# Nanobody designs against an antitoxin Xre-like protein

The target was the antitoxin Xre-like helix-turn-helix domain-containing protein from Bacillota.

Target sequence: MYPNLLGQKAFKHLTNQDMAKIIGVSRSTYEQKIKSGRFTPKECTMFCVFFRKPFEYLFFTEKDIS

Starting nanobody, numbered sequentially along the chain: EVQLVESGGGLVQPGGSLTLSCAASGSTSNIIMMAWYRQAPGKKRELVAGILVGGFITYMDSVKGRFTISRDNAKNSVYLQMNSLRAEDTAVYYCAASEPDTPYGFTEYWGQGTLVTVSS

Modelled complex:
Amino acid sequence: MYPNLLGQKAFKHLTNQDMAKIIGVSRSTYEQKIKSGRFTPKECTMFCVFFRKPFEYLFFTEKDIS
Amino acid sequence: EVQLVESGGGLVQPGGSLTLSCAASGSTSNIIMMAWYRQAPGKKRELVAGILVGGFITYMDSVKGRFTISRDNAKNSVYLQMNSLRAEDTAVYYCAASEPDTPYGFTEYWGQGTLVTVSS
Repeated sequence: MYPNLLGQKAFKHLTNQDMAKIIGVSRSTYEQKIKSGRFTPKECTMFCVFFRKPFEYLFFTEKDIS
Repeated sequence: EVQLVESGGGLVQPGGSLTLSCAASGSTSNIIMMAWYRQAPGKKRELVAGILVGGFITYMDSVKGRFTISRDNAKNSVYLQMNSLRAEDTAVYYCAASEPDTPYGFTEYWGQGTLVTVSS
């Protein structure tokens, strides 16, 4: 769903559990949120701080390309 | 407002060790990440190690196994234990702290830096 976020996850060799720990949720909650796209603003900020990337980059969707 | 004070830099021989300290003061309750960066002459500033408010820790690849970041929440301080130092570790080391400032943005605060020189 979010190719740049998932790209950063892969580049840094992080597991789903690592991603969940970054935003302070369970692994199953992270897996639901990455499918639904329903991250809270605080969770989005945690990824932006950790990956050192702006929100618009990390949460870009392929719909924005067409 | 957050103020950061680094200490612990100096001259050390290759293979030696140093411990850097960074004390945070002011309005520290909203800090969500503290980190160490370094900048060598003529190079870009690079992340060395970071620790998130939840305890998740990251390191740059070249320092893994040699450097350890830690945090003392009671003192609002972070530390960088640097072992097996090499000449390429010579740089000014900066402490940084990040806090949210908008729904998806953050503000960073920086210390003045502490010089680490690794030379025989």

All structures and binding effects described here were computed, and none was measured experimentally.

## 1. F56N/T58L/P103M/Y104I

Binder F56 lay against target D18, I22 and F50, and T58 against target F50. Binder P103 formed a backbone hydrogen bond with target T45, while Y104 contacted target P41, C44 and F55. The replacements were predicted to be strongly deleterious. No reliable pose emerged, possibly because two aromatic packing surfaces disappeared together.

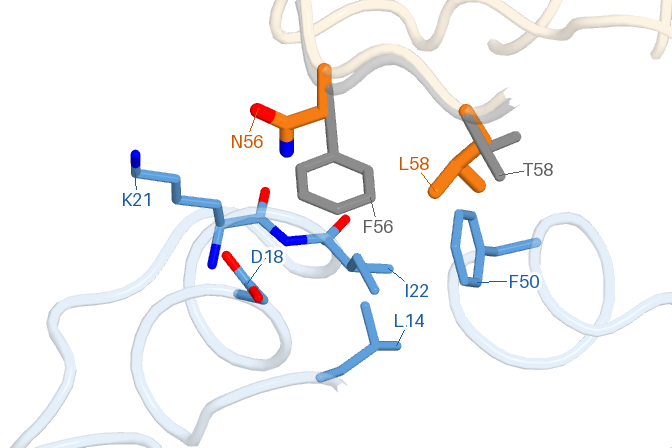
F56N/T58L overlaid on the parent pose near target D18, I22 and F50, with old side chains gray, new ones orange and target residues blue. Throughout, dashed lines are the polar contacts of just the one model drawn; the text counts only contacts that most of the models share.

## 2. E108I

Binder E108, in CDR3, formed a salt bridge with target R52. Isoleucine made the modelled interaction much weaker. The pose became uncertain, probably because a hydrocarbon side chain could not balance the arginine's charge.

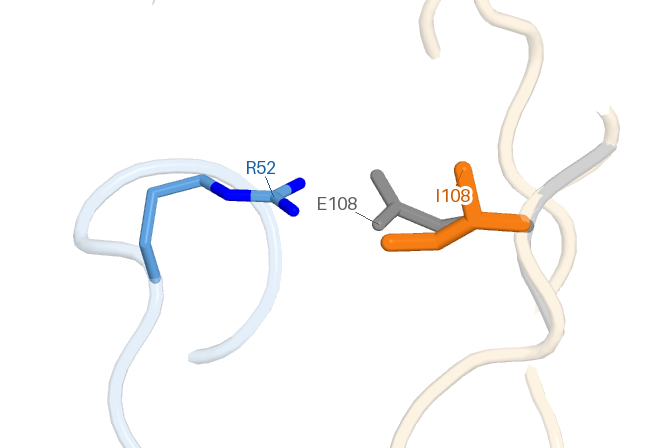
E108I overlaid on the parent pose beside target R52.

## 3. T28I/I32L/T58E/F106Y

Binder T28 had no stable contact, whereas I32 touched target M46 and V49, T58 touched target F50, and F106 touched target C48, V49 and R52. The calculation disfavored this design. Without a dependable pose, the cause remained unresolved.

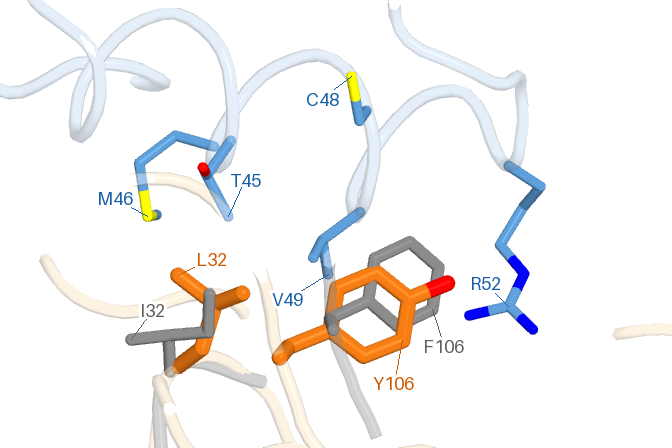
I32L/F106Y overlaid on the parent pose near target M46, C48, V49 and R52.

## 4. T102L

Binder T102, in CDR3, only grazed target T45. The replacement was predicted to be neutral. Leucine brushed target P41 and T45, apparently burying too little surface to matter.

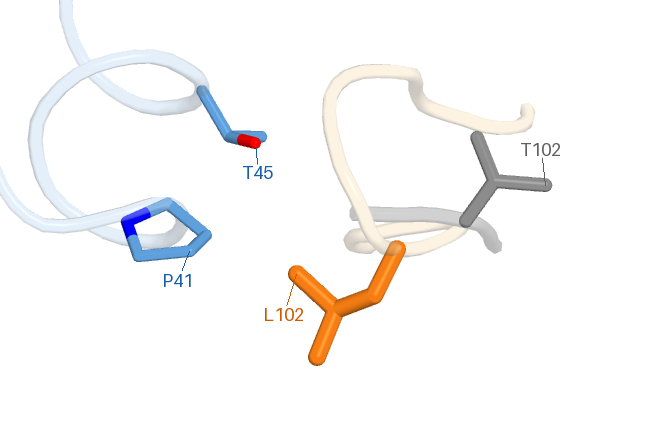
T102L beside target P41 and T45.

## 5. T102A

The same threonine, at the edge of target T45, was shortened to alanine. Predicted binding was essentially unchanged. Alanine kept no stable contact, which together with design 4 suggested that this side chain contributed little.

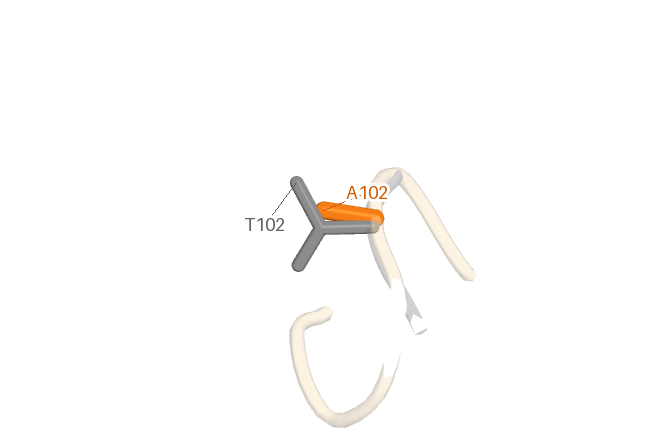
T102A, with no target residue near enough to draw.

## 6. T58E/S98A/G105T/E108T

Binder T58 and S98 contacted target F50 and V49, respectively; G105 skimmed target T45, and E108 paired with target R52. The combination was predicted to impair binding. It could not be placed reliably. Losing the charge at position 108 was a plausible cause, as in design 2.

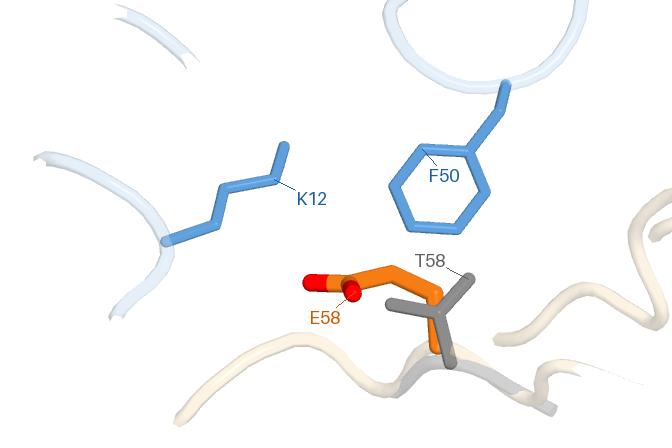
T58E overlaid on the parent pose near target K12 and F50.

## 7. T58E/P100M/D101T/F106Y

Binder T58 rested on target F50, P100 grazed target T45, D101 had no stable partner, and F106 met target C48, V49 and R52. The calculation was indifferent to this design, and the parent sequence was retained.

Binder E58 added a salt bridge to target K12 while still touching F50, and M100 reached target P41, K42 and T45. Binder Y106 exchanged target R52 for T45, I32 also gained target T45, and L52 lost target M46. Gains and losses may have cancelled.

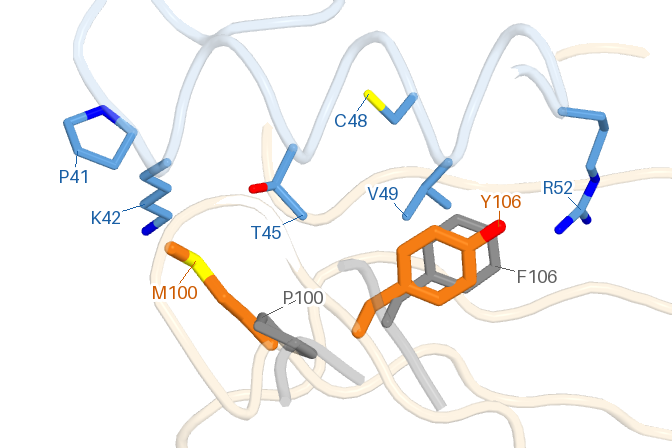
F106Y/P100M with target P41, K42, T45, C48 and V49.

## 8. G54T

Binder G54, in CDR2, made no persistent contact with the target. Threonine was predicted to be strongly beneficial, and this design became the parent sequence.

Binder T54 hydrogen-bonded to the backbone of target K21 and I22 and nestled against I22, I23 and G24, where a helix gave way to a loop. Helix ends often expose backbone carbonyls, so threonine probably suited the site by offering both a hydroxyl donor and a compact packing surface.

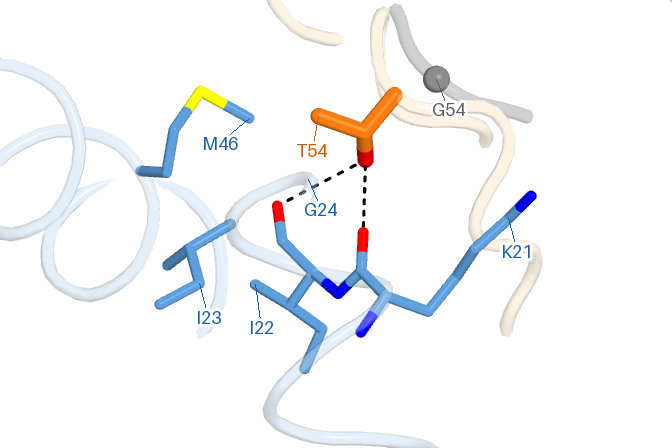
G54T with target K21, I22, I23 and G24.

## 9. S29F/I32L/M33E/E108I

In CDR1, binder S29 lacked a stable contact, I32 touched target M46 and V49, and M33 touched target V49. Binder E108 still paired with target R52. The modelled interaction became much weaker. No credible pose remained; E108I was the likeliest contributor, given its effect alone.

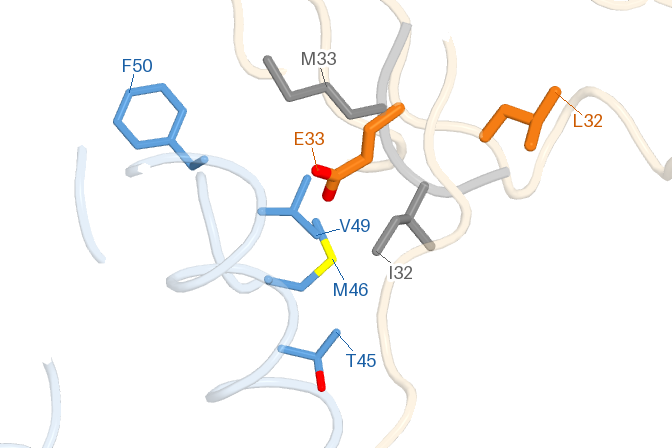
M33E/I32L overlaid on the parent pose near target T45, M46 and V49.

## 10. I32L/M33E/T58E/F106Y

Binder I32 contacted target M46 and V49, M33 contacted target V49, T58 contacted target F50, and F106 contacted target C48 and V49. The replacements were predicted to improve binding, and all four joined G54T in the parent sequence.

Binder E33 and E58 formed salt bridges with target R52 and K12, respectively, while preserving the packing against V49 and F50. Binder L32 shifted to target T45 and M46, Y106 retained its predecessor's contacts, and framework L47 reached target R52. Binder P100 lost target T45, and E108 lost its salt bridge.

The glutamates plausibly suited a hydrophobic patch bordered by positive charges, packing through their methylene groups and pairing through their carboxylates. However, no design isolated any of the four replacements.

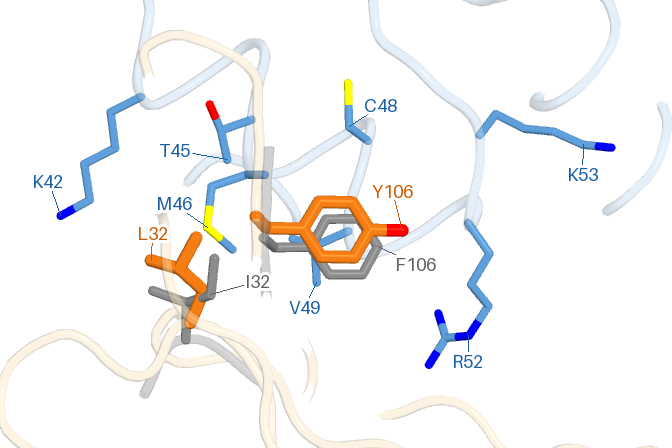
I32L/F106Y with target T45, M46, C48 and V49.

## 11. V53S

Binder V53, in CDR2, leaned on target M46. Serine was predicted to be neutral and was not adopted. It only brushed the methionine, suggesting that the valine's packing was dispensable.

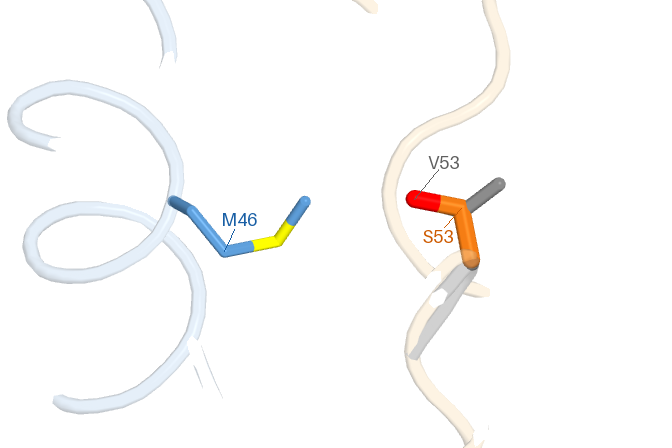
V53S beside target M46.

## 12. A35I/L52V/T54E/Y104T

Binder A35 grazed target R52, L52 contacted target I22, M46 and F50, T54 hydrogen-bonded to the target helix end, and Y104 covered target P41, C44 and F55. This design was strongly disfavored by the calculation.

Binder I35 remained marginal, V52 kept only target M46, and T104 kept only target F55. Binder E54 preserved the packing but not the hydrogen bonds, consistent with a carboxylate lacking a donor. Although binder F56 gained target L14, framework Y37 lost its hydrogen bond to target R52, and L47 its packing there. Reduced packing and hydrogen bonding probably both contributed.

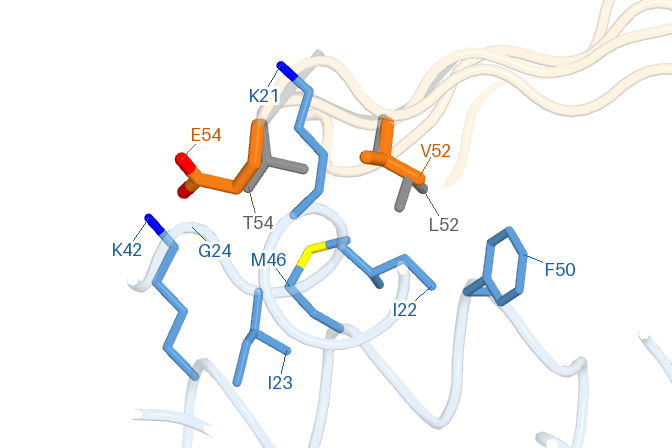
T54E/L52V with target K21, I22, G24, M46 and F50.

## 13. L52I/T54V/E58Y/Y104I

Binder L52, T54 and Y104 began with the same contacts as before design 12, and E58 engaged target K12 and F50. The set was predicted to impair binding severely. No trustworthy pose resulted. Removing the threonine hydroxyl, the glutamate charge or the ring at position 104 could each have mattered.

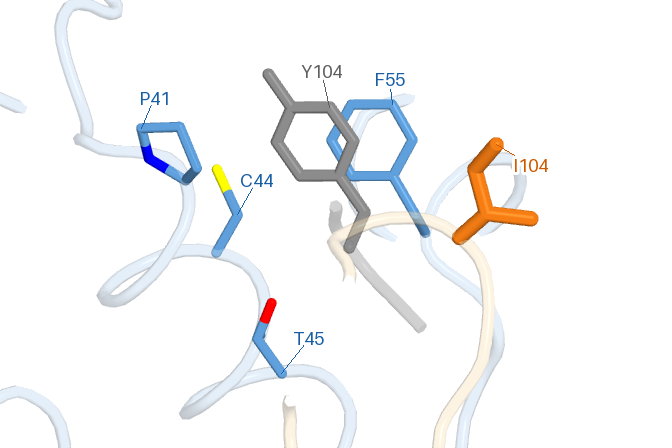
Y104I overlaid on the parent pose near target P41, C44 and F55.

## 14. P100L

Binder P100, in CDR3, had no lasting contact in the parent sequence. Leucine left the modelled interaction about as strong as before and was not kept. Binder L100 and Y106 both gained packing against target T45, so added contact did not by itself imply a benefit.

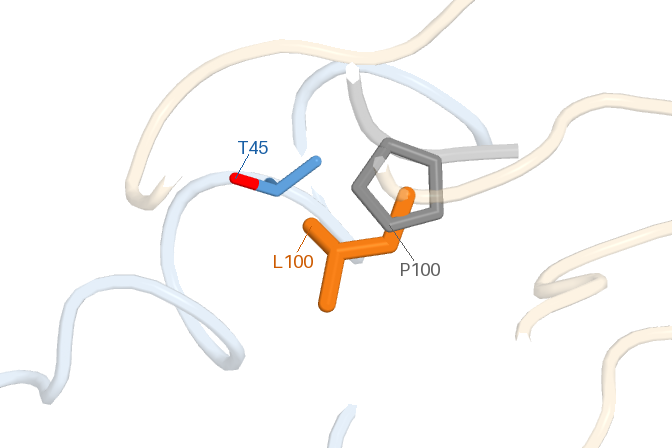
P100L beside target T45.

## 15. L32F/T54K/F56W/E58I

Binder L32 touched target T45 and M46, T54 bonded to the target backbone, F56 covered target D18, K21, I22 and F50, and E58 engaged target K12 and F50. The calculation strongly disfavored the combination. Its pose was undetermined; bulkier side chains may have crowded the interface while a hydroxyl and a negative charge were lost.

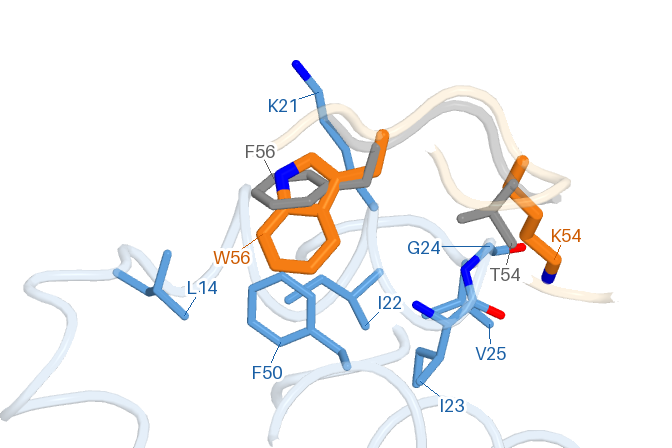
F56W/T54K overlaid on the parent pose near target K21, I22, G24 and F50.

## 16. S98A

Binder S98, in CDR3, sat against target V49. Alanine was predicted to be neutral, and serine was retained. The contact survived, suggesting that it did not require the hydroxyl.

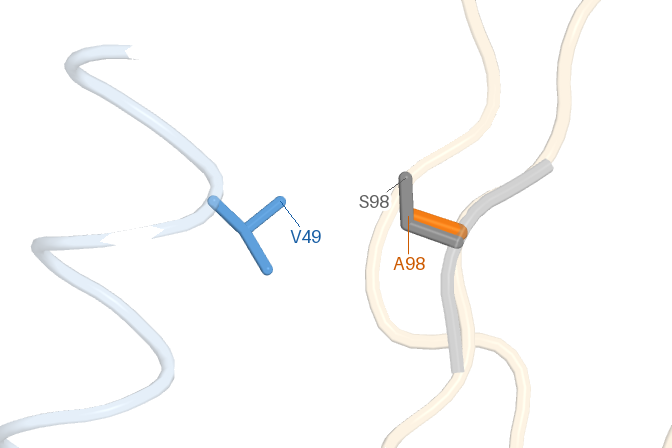
S98A beside target V49.

## 17. E33W/F56G/E58M/G105T

Binder E33 engaged target V49 and R52, E58 engaged target K12 and F50, F56 covered the patch around target I22, and G105 skimmed target T45. The modelled interaction weakened greatly. No reliable pose was found, plausibly because both carboxylates and an aromatic ring were removed at once.

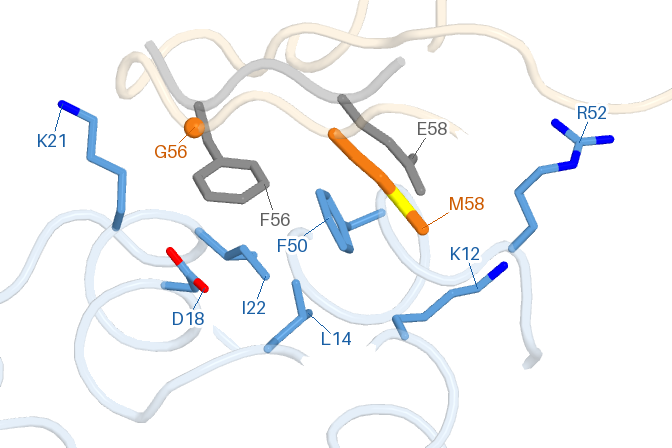
F56G/E58M with target K12, D18, K21, I22 and F50.

## Resulting sequence and target preferences

Design 10 was the best overall. It carried I32L/M33E/G54T/T58E/F106Y, had a confidently modelled interface and was predicted to bind far better than the starting nanobody.

Final sequence: EVQLVESGGGLVQPGGSLTLSCAASGSTSNILEMAWYRQAPGKKRELVAGILVTGFIEYMDSVKGRFTISRDNAKNSVYLQMNSLRAEDTAVYYCAASEPDTPYGYTEYWGQGTLVTVSS

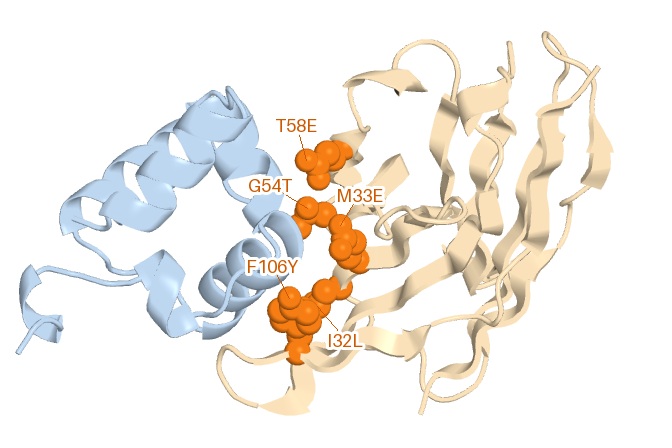
The final complex, with the target pale blue, the binder pale orange and side chains differing from the start as orange spheres.

The predictions most clearly favored threonine at binder position 54, probably as a small hydrogen-bond donor to the backbone of target K21 and I22. They also favored a combination placing glutamates at binder positions 33 and 58 opposite target R52 and K12, with framework Y37 and L47 supporting the arginine. Aliphatic binder L32 and L52 and aromatic F56, Y104 and Y106 covered the hydrophobic surface formed by target I22, P41, M46, V49, F50 and F55.

Binder positions 53, 98, 100 and 102 tolerated the single replacements tested, without predicted gain. The calculation disfavored every design that removed E108, although its salt bridge was absent from the final model. It also disfavored designs that replaced binder L52, T54, F56 or Y104, with the caveat that these residues were only ever replaced alongside others.